Side-chain replacements in an antibody Fv directed at a bacterial response regulator

The target is a bacterial response regulator, or possibly one domain of it, with the sequence: MKALRVLVIEDDAVIGLLLGEMLVEMGHDMCAIAATETAAVIAAGRYDPDLMIVDARLGEGSGLSAVEEIRRTGPIPHLFVSGDASRVRALRPKAVVLQKPFREAELVRAIQRVLDAAVAA

The starting design is an antibody Fv with the heavy and light sequences: VH: EVQLVESGGGLVKPGGSLRLSCAASGFTFSDHIMHWVRQTPEKRLEWVATISRDGGRTYFPDSVKGRFTISRDNAKNSLYLQMNSLRAEDTAVYYCARLYSDGKPGSGSGMDVWGQGTTVTVSS VL: DIVMTQTPLSLSVTPGQPASISCKSSQRVVFNNGKTLLNWYLQKPGQSPQLLIYYASNRLSGVPDRFSGSGSGTDFTLKISRVEAEDVGVYYCMQDLGAPYTFGGGTKVEIK

Predicted structure:
């Protein structure tokens, strides 16, 4: 699998670091971490990620709103992480959603599903 | 010898269209975010457009949004700016520029390579 | 939009003397990773702009060490410790934190 540049959108610093560690073990690079909707929009433009991993809930704002704003500039592969995956699927029925807590193997499969969906489209 | 060369500038009437080209050489073009920046007759620098490495995402200021389109052809090492509905205030020297990267993924700031510029004059 | 304000508009410097240029941003230009997204450019007469400083204080490779950038938050300074004839031109600051990316109005540096 080719190394991906990954933007992590997550307001919890511990979860962000853990995601960074998992990504490195997969051979990927966390090019930025953004804790707010505004920071996520900036990072997407600046770092040109191949993939976004998005916590659906942010302290101030929404990961879903961040993705909507970023996508106005063009398509970008993404998946959500959530403590309540059913709620996210209700709002975004086609989204790839990973229920917290999750293991590295589940993240690997979620990434593969996002990438496969991007190729098919 | 990293190089960017713009072409396609000229004189055009208000409401007209023009397409600028930028030929890149001496570096891996597809690895870089690219910009267009213009310099007005008053010597002010204005950012005009940005395009992602694969060309899929584009960014514009409100002053040109909806009128200008940026594109790239990575196989031909070429960057383009399509300018429609041109106005007198679009008169400028147009530069293509490369986002500086210090070699690390997701790292960099500024524009380290600029072309020589191509002049666009919009006049009745 | 982040407004970038440069002072002075011009300065005339005796060769070998120092020069100092101020740039103030209307908002902080620091990203949440701690990086300050403030650049400095020189445009020599008849030439395209050239990048001197990125991240507020990092010199691009090949830029003489008489150029130094400093500052954080909203107040930034470019210093030339000993001005030489080749330093003549217009200096611009620029923020690339977020679109729209914006430049200062420029500072013209001339020799005496």
């Amino acid at each position: 699998m080719k190394a991906l540049r990954v933007l992590v959108i997550e307001d919890d610093a511990v979860i962000g670091l853990l995601l960074g560690e998992m990504l490195v073990e997969m051979g990927h690079d966390m090019c930025a971490i953004a804790a707010t909707e505004t920071a996520a929009v900036i990072a997407a433009g600046r770092y040109d990620p191949d993939l976004m991993i998005v916590d659906a809930r942010l302290g101030e704002g929404s990961g879903l709103s961040a993705v909507e704003e970023i996508r106005r500039t063009g398509p970008i592969p993404h998946l959500f992480v959530s403590g309540d995956a059913s709620r996210v699927r209700a709002l975004r029925p086609k989204a790839v959603v990973l229920q917290k807590p999750f293991r590295e193997a589940e993240l690997v499969r979620a990434i593969q599903r996002v990438l496969d969906a991007a190729v098919a489209a | 010898e990293v190089q960017l060369v713009e072409s396609g500038g000229g004189l055009v009437k208000p409401g007209g269209s023009l397409r600028l080209s930028c030929a890149a050489s001496g570096f891996t073009f597809s690895d870089h975010i690219m910009h267009w920046v213009r310099q007005t007759p008053e010597k002010r620098l204005e950012w005009v457009a940005t395009i992602s490495r694969d060309g899929g995402r584009t960014y514009f200021p409100d002053s040109v949004k909806g009128r200008f389109t940026i594109s790239r052809d990575n196989a031909k090492n070429s960057l383009y700016l399509q300018m429609n509905s041109l106005r007198a205030e679009d008169t400028a020297v147009y530069y293509c520029a490369r986002l500086y990267s210090d070699g690390k993924p997701g790292s960099g700031s500024g524009m380290d390579v600029w072309g020589q510029g191509t002049t666009v004059t919009v006049s009745s | 939009d982040i407004v970038m304000t440069q002072t002075p508009l011009s300065l005339s410097v005796t060769p070998g003397q120092p020069a100092s240029i101020s740039c103030k941003s209307s908002q902080r230009v620091v990203f949440n990773n701690g990086k300050t997204l403030l650049n400095w450019y020189l445009q020599k007469p008849g030439q395209s702009p050239q990048l001197l400083i990125y991240y507020a204080s990092n010199r691009l490779s090949g830029v003489p060490d008489r150029f130094s950038g400093s500052g954080s938050g909203t107040d930034f300074t470019l210093k030339i410790s000993r001005v030489e004839a080749e330093d003549v031109g217009v200096y611009y600051c620029m923020q690339d934190l977020g679109a729209p990316y914006t430049f200062g109005g420029g500072t013209k540096v001339e020799i005496k």

The site combines a helical stretch of the target from A39 to Y47, the loop residues D48 to D50, the segment T73 to I76, and strand residues including R5, D29 and I33. Antibody residues are labelled heavy or light and numbered sequentially along each chain, while residues without a chain label belong to the target. All structures and binding outcomes described here come from computational prediction and are not measurements. Each trial is compared with the parent, the best design up to that point.

The first trial makes the replacement heavy I33H in CDR-H1, where the isoleucine rests against target D48. It makes predicted binding much weaker. The variant has no reliable placement on the target, so one can only infer that a polar ring fits this space less well than an aliphatic side chain.

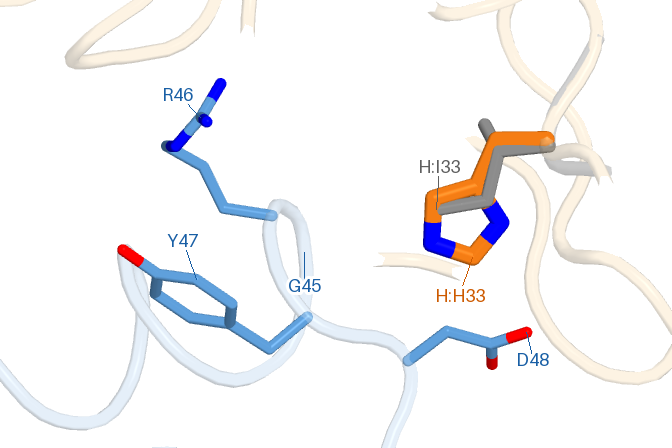
Heavy I33H, overlaid on the parent's pose, with the old side chain in gray, the new one in orange, and target G45, R46, Y47 and D48 in blue. These views use one predicted model apiece and draw its polar contacts as dashes; the discussion ignores those that don't recur across predictions.

The second trial, heavy I33A + heavy Y59T, shortens the same isoleucine along with a CDR-H2 tyrosine that lies against G45 and T73. The predicted consequence is greatly weakened binding. No dependable complex emerges. Both replacements remove packing surface, which may explain the loss, but their shares cannot be separated.

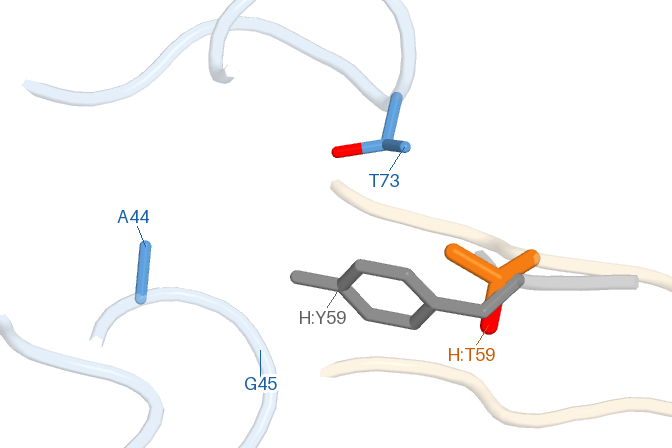
Heavy Y59T beside target A44, G45 and T73.

Heavy S52R alters a CDR-H2 serine that only grazes D48. I would call it a loser for predicted binding, by a wide margin. The binding mode is unresolved. Although arginine complements aspartate in charge, it may be too large for a spot where heavy R53 and heavy R57 already converge on D48.

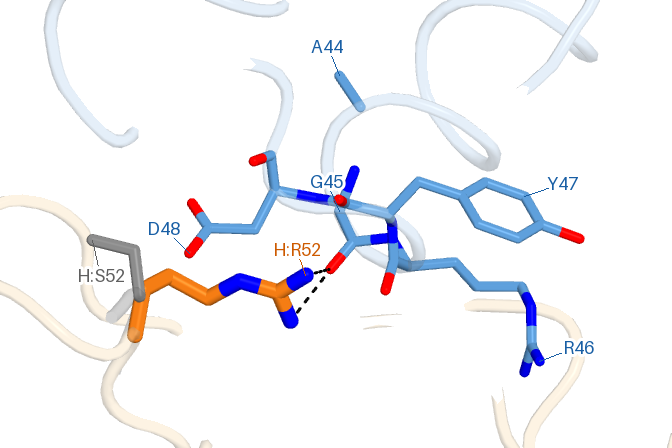
Heavy S52R with target residues A44 to D48.

Heavy R57K replaces an arginine that forms a salt bridge with D48, hydrogen bonds to the backbone of P49 and P75, and lies along T73, G74 and I76. The computed change in binding is a large decrease. No trustworthy pose remains. Lysine keeps the charge but lacks the flat guanidinium group and its several donors, suggesting that charge alone cannot hold this arrangement.

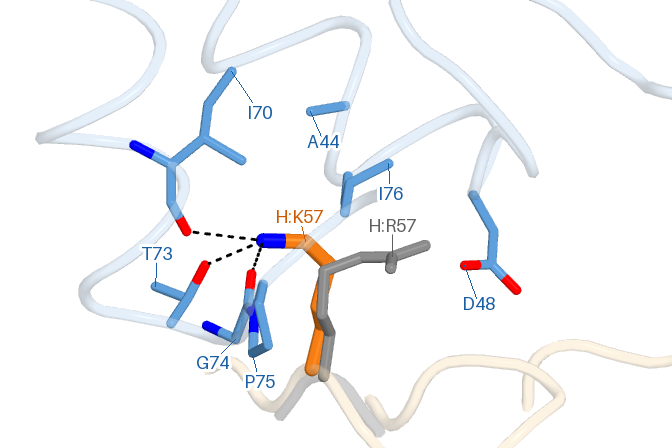
Heavy R57K among target D48, T73, G74, P75 and I76.

Light L97F changes a CDR-L3 leucine in contact with I42 on the target helix. This makes modelled binding far weaker. The Fv cannot be placed with confidence, plausibly because the larger, rigid ring crowds a contact sized for leucine.

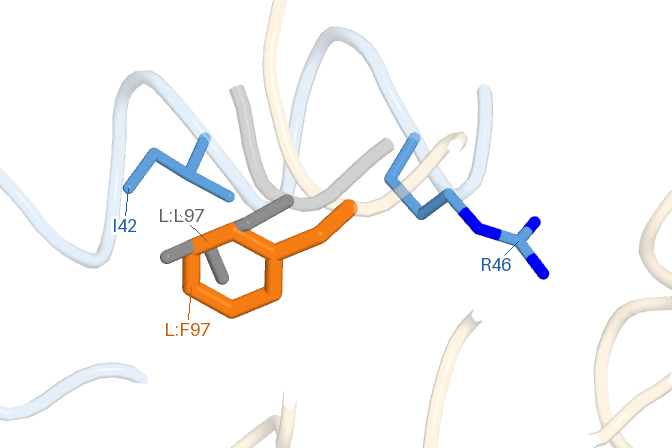
Light L97F near target I42 and R46.

Heavy R57Y returns to the arginine that links D48 with the T73 to I76 segment. The expected consequence is roughly preserved binding, and the starting design remains the parent. The pose, however, is different: the tyrosine hydrogen bonds to E10 and D55 and contacts I15, V81, K100 and F102. Because these form another surface, the result does not show that tyrosine can do the arginine's job at the original site.

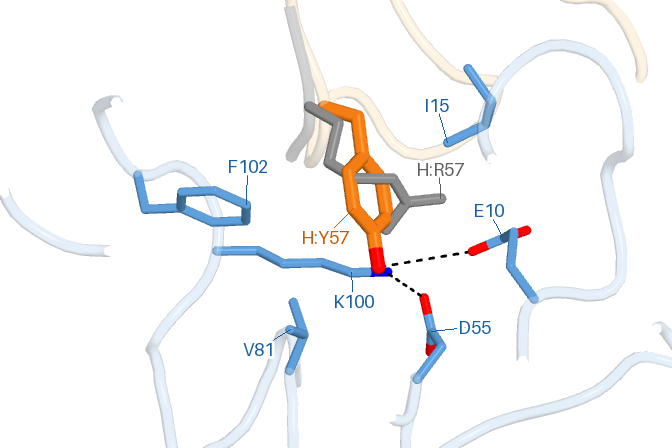
Heavy R57Y, with the parent overlaid on the variant's pose, among target E10, I15, D55, V81, K100 and F102.

Heavy G56L adds a side chain to a CDR-H2 glycine that skims T73, G74 and P75. I would count it a winner for predicted binding, and it is carried forward. The leucine packs against P75, while heavy R57 loses its hydrogen bond to the P49 backbone. A nonpolar contact with the proline ring, or a less flexible loop, may outweigh that loss.

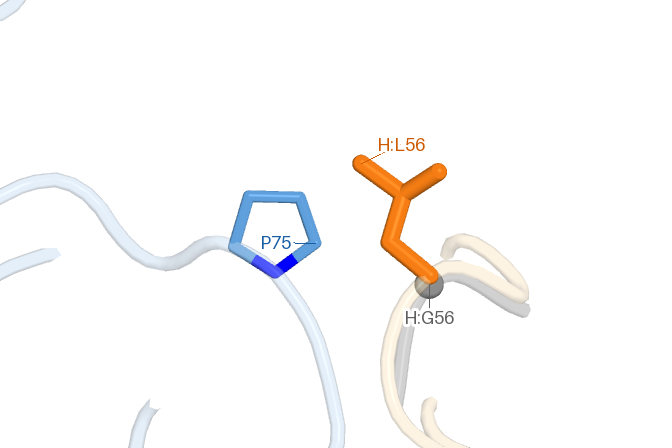
Heavy G56L next to target P75.

Light F31S + light D96W changes two residues facing the helix. The CDR-L1 phenylalanine covers A39, I42, A43 and Y47, and the CDR-L3 aspartate holds R46 through a salt bridge and a backbone hydrogen bond. Predicted binding shows a large decrease. There is no credible pose to inspect. The loss of aromatic packing, the exchange of a negative charge for a bulky ring, or both could be responsible.

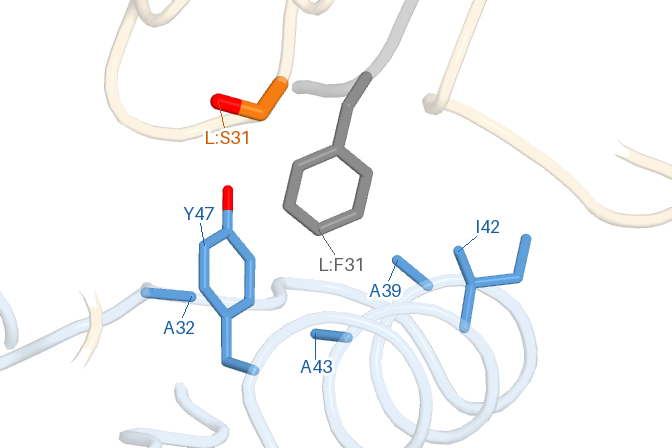
Light F31S with target A32, A39, I42, A43 and Y47.

Heavy L99P + heavy G106S alters CDR-H3, where the leucine is in marginal contact with R46, and the glycine with R5, C31 and Y47. The pair makes predicted binding stronger, and both replacements join the parent. The serine settles against C31, whereas the proline has no consistent target contact. Both could restrict the loop to a favorable shape, but neither can be credited alone.

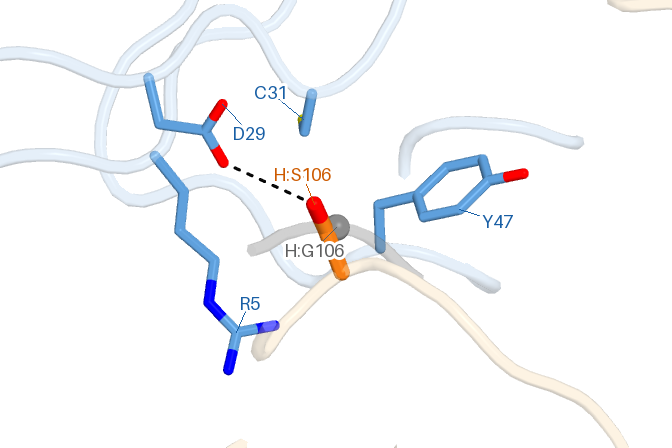
Heavy G106S beside target R5, D29, C31 and Y47.

Heavy S109N lengthens a CDR-H3 serine that just reaches R46. The modelled consequence is essentially preserved binding, so the serine stays. The asparagine does hydrogen bond to R46, but that bond may only repay the cost of taking both groups away from water.

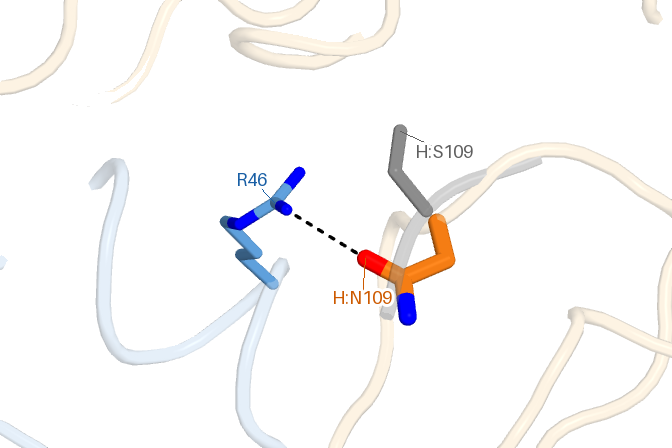
Heavy S109N next to target R46.

Light L37F replaces a CDR-L1 leucine that leans on R46. I would judge it a winner for computed binding, and it enters the parent. The phenylalanine also packs against R46, and elsewhere heavy K104 gains a salt bridge with D29. An aromatic face suits the positive guanidinium group, so the benefit may come from that pairing, the new salt bridge, or both.

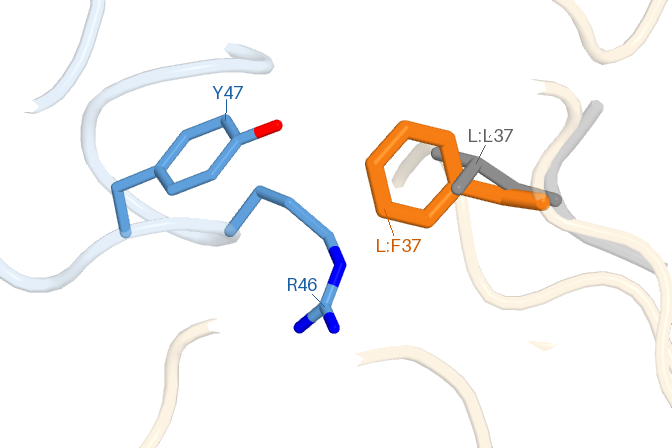
Light L37F with target R46 and Y47.

Heavy T58L changes a CDR-H2 residue whose backbone hydrogen bonds to the backbone of T73. The predicted change in binding is negligible, and the parent stands. The same bond persists with leucine, as is reasonable for a contact that does not involve the side chain.

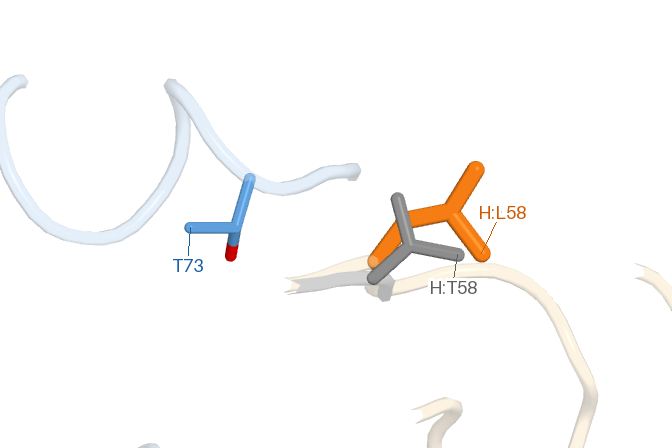
Heavy T58L beside target T73.

Heavy L56A trims the leucine that now sits against P75. It makes predicted binding little different, and leucine is retained. Alanine still contacts P75, which suggests that the earlier gain comes from having a side chain in place of glycine and depends little on its length.

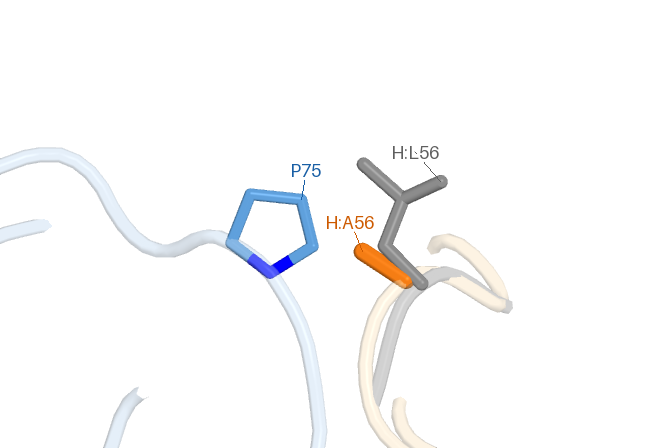
Heavy L56A next to target P75.

Heavy S52T + light D96Q alters the serine at the edge of D48 and the aspartate that, in this parent, hydrogen bonds to R46 through its backbone. The computed consequence is weakened binding, and neither replacement is kept. The threonine packs against D48, but the glutamine scarcely meets R46, and heavy R57 trades its hydrogen bond to the P75 backbone for a packing contact. The lost bonds and the removal of a negative charge near R46 probably outweigh the added packing, although the trial isolates neither replacement.

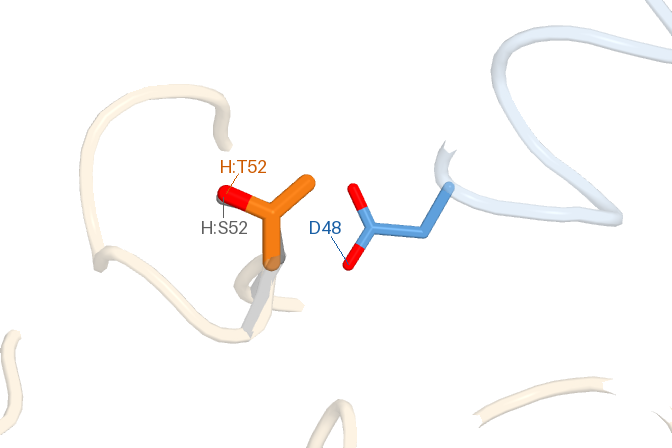
Heavy S52T beside target D48.

Heavy S106H enlarges a serine that, in the current parent, only brushes R5, R46 and Y47. I would call it neutral for predicted binding, and the serine remains. The histidine is similarly peripheral to R5 and Y47, so the position appears to have room for a ring without offering it a useful partner.

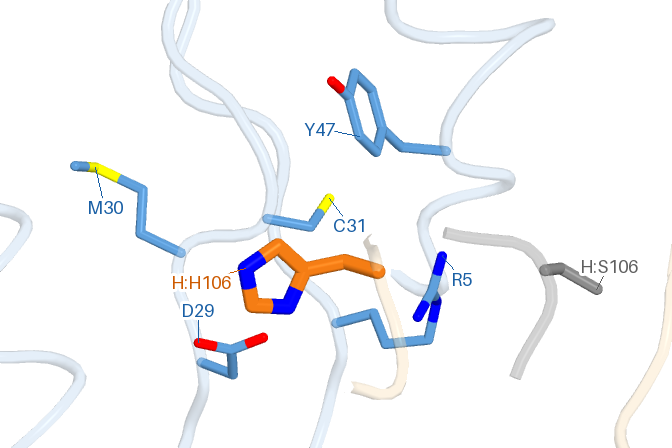
Heavy S106H, with the parent overlaid on the variant's pose, near target R5, D29, M30, C31 and Y47.

Light N32D places a charge on a CDR-L1 residue that hydrogen bonds to the backbone of target I33. Expected binding shows no appreciable change, and the asparagine is kept. The aspartate loses the bond and makes only glancing contact with A35 and A39, implying that this bond contributes little on balance.

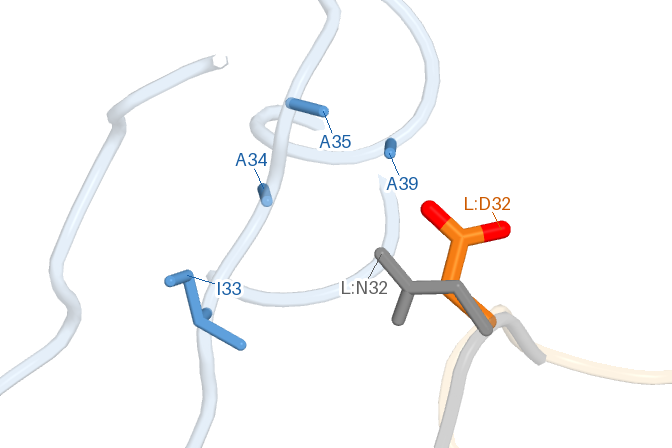
Light N32D with target I33, A34, A35 and A39.

The best design overall carries heavy G56L + heavy L99P + heavy G106S + light L37F. It is predicted to bind far better than the starting design, with a confidently modelled interface, and its sequences are: VH: EVQLVESGGGLVKPGGSLRLSCAASGFTFSDHIMHWVRQTPEKRLEWVATISRDGLRTYFPDSVKGRFTISRDNAKNSLYLQMNSLRAEDTAVYYCARPYSDGKPSSGSGMDVWGQGTTVTVSS VL: DIVMTQTPLSLSVTPGQPASISCKSSQRVVFNNGKTFLNWYLQKPGQSPQLLIYYASNRLSGVPDRFSGSGSGTDFTLKISRVEAEDVGVYYCMQDLGAPYTFGGGTKVEIK

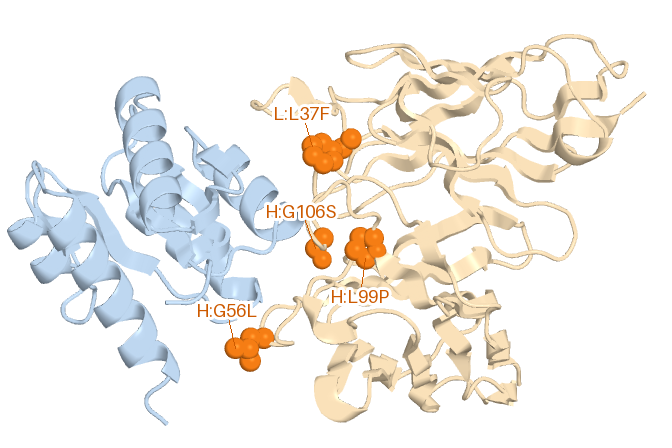
The final complex, with the target in pale blue, the Fv in pale orange, and the side chains that differ from the start as orange spheres.

Taken together, the predictions favor a binder organized around target D48 and R46. On the D48 side, they favor aliphatic packing from heavy I33, a small residue at heavy 52, and arginine at heavy 57 to combine a salt bridge with backbone recognition. Heavy R53 pairs with D48 and D50, and heavy Y59 covers G45 and T73, although neither is varied alone. Heavy 56 benefits from a nonpolar side chain against P75, with alanine serving about as well as leucine.

Along the helix, the predictions favor phenylalanine at light 37 against R46 and leucine at light 97 against I42. Paired replacements give less direct support to an aromatic residue at light 31, aspartate at light 96, and proline and serine at heavy 99 and 106. The changes to avoid are extra bulk at heavy 52 or light 97, histidine at heavy 33, lysine at heavy 57, and shrinking heavy I33 and heavy Y59 together. Adding or removing a single hydrogen bond at heavy 109 or light 32 makes little predicted difference.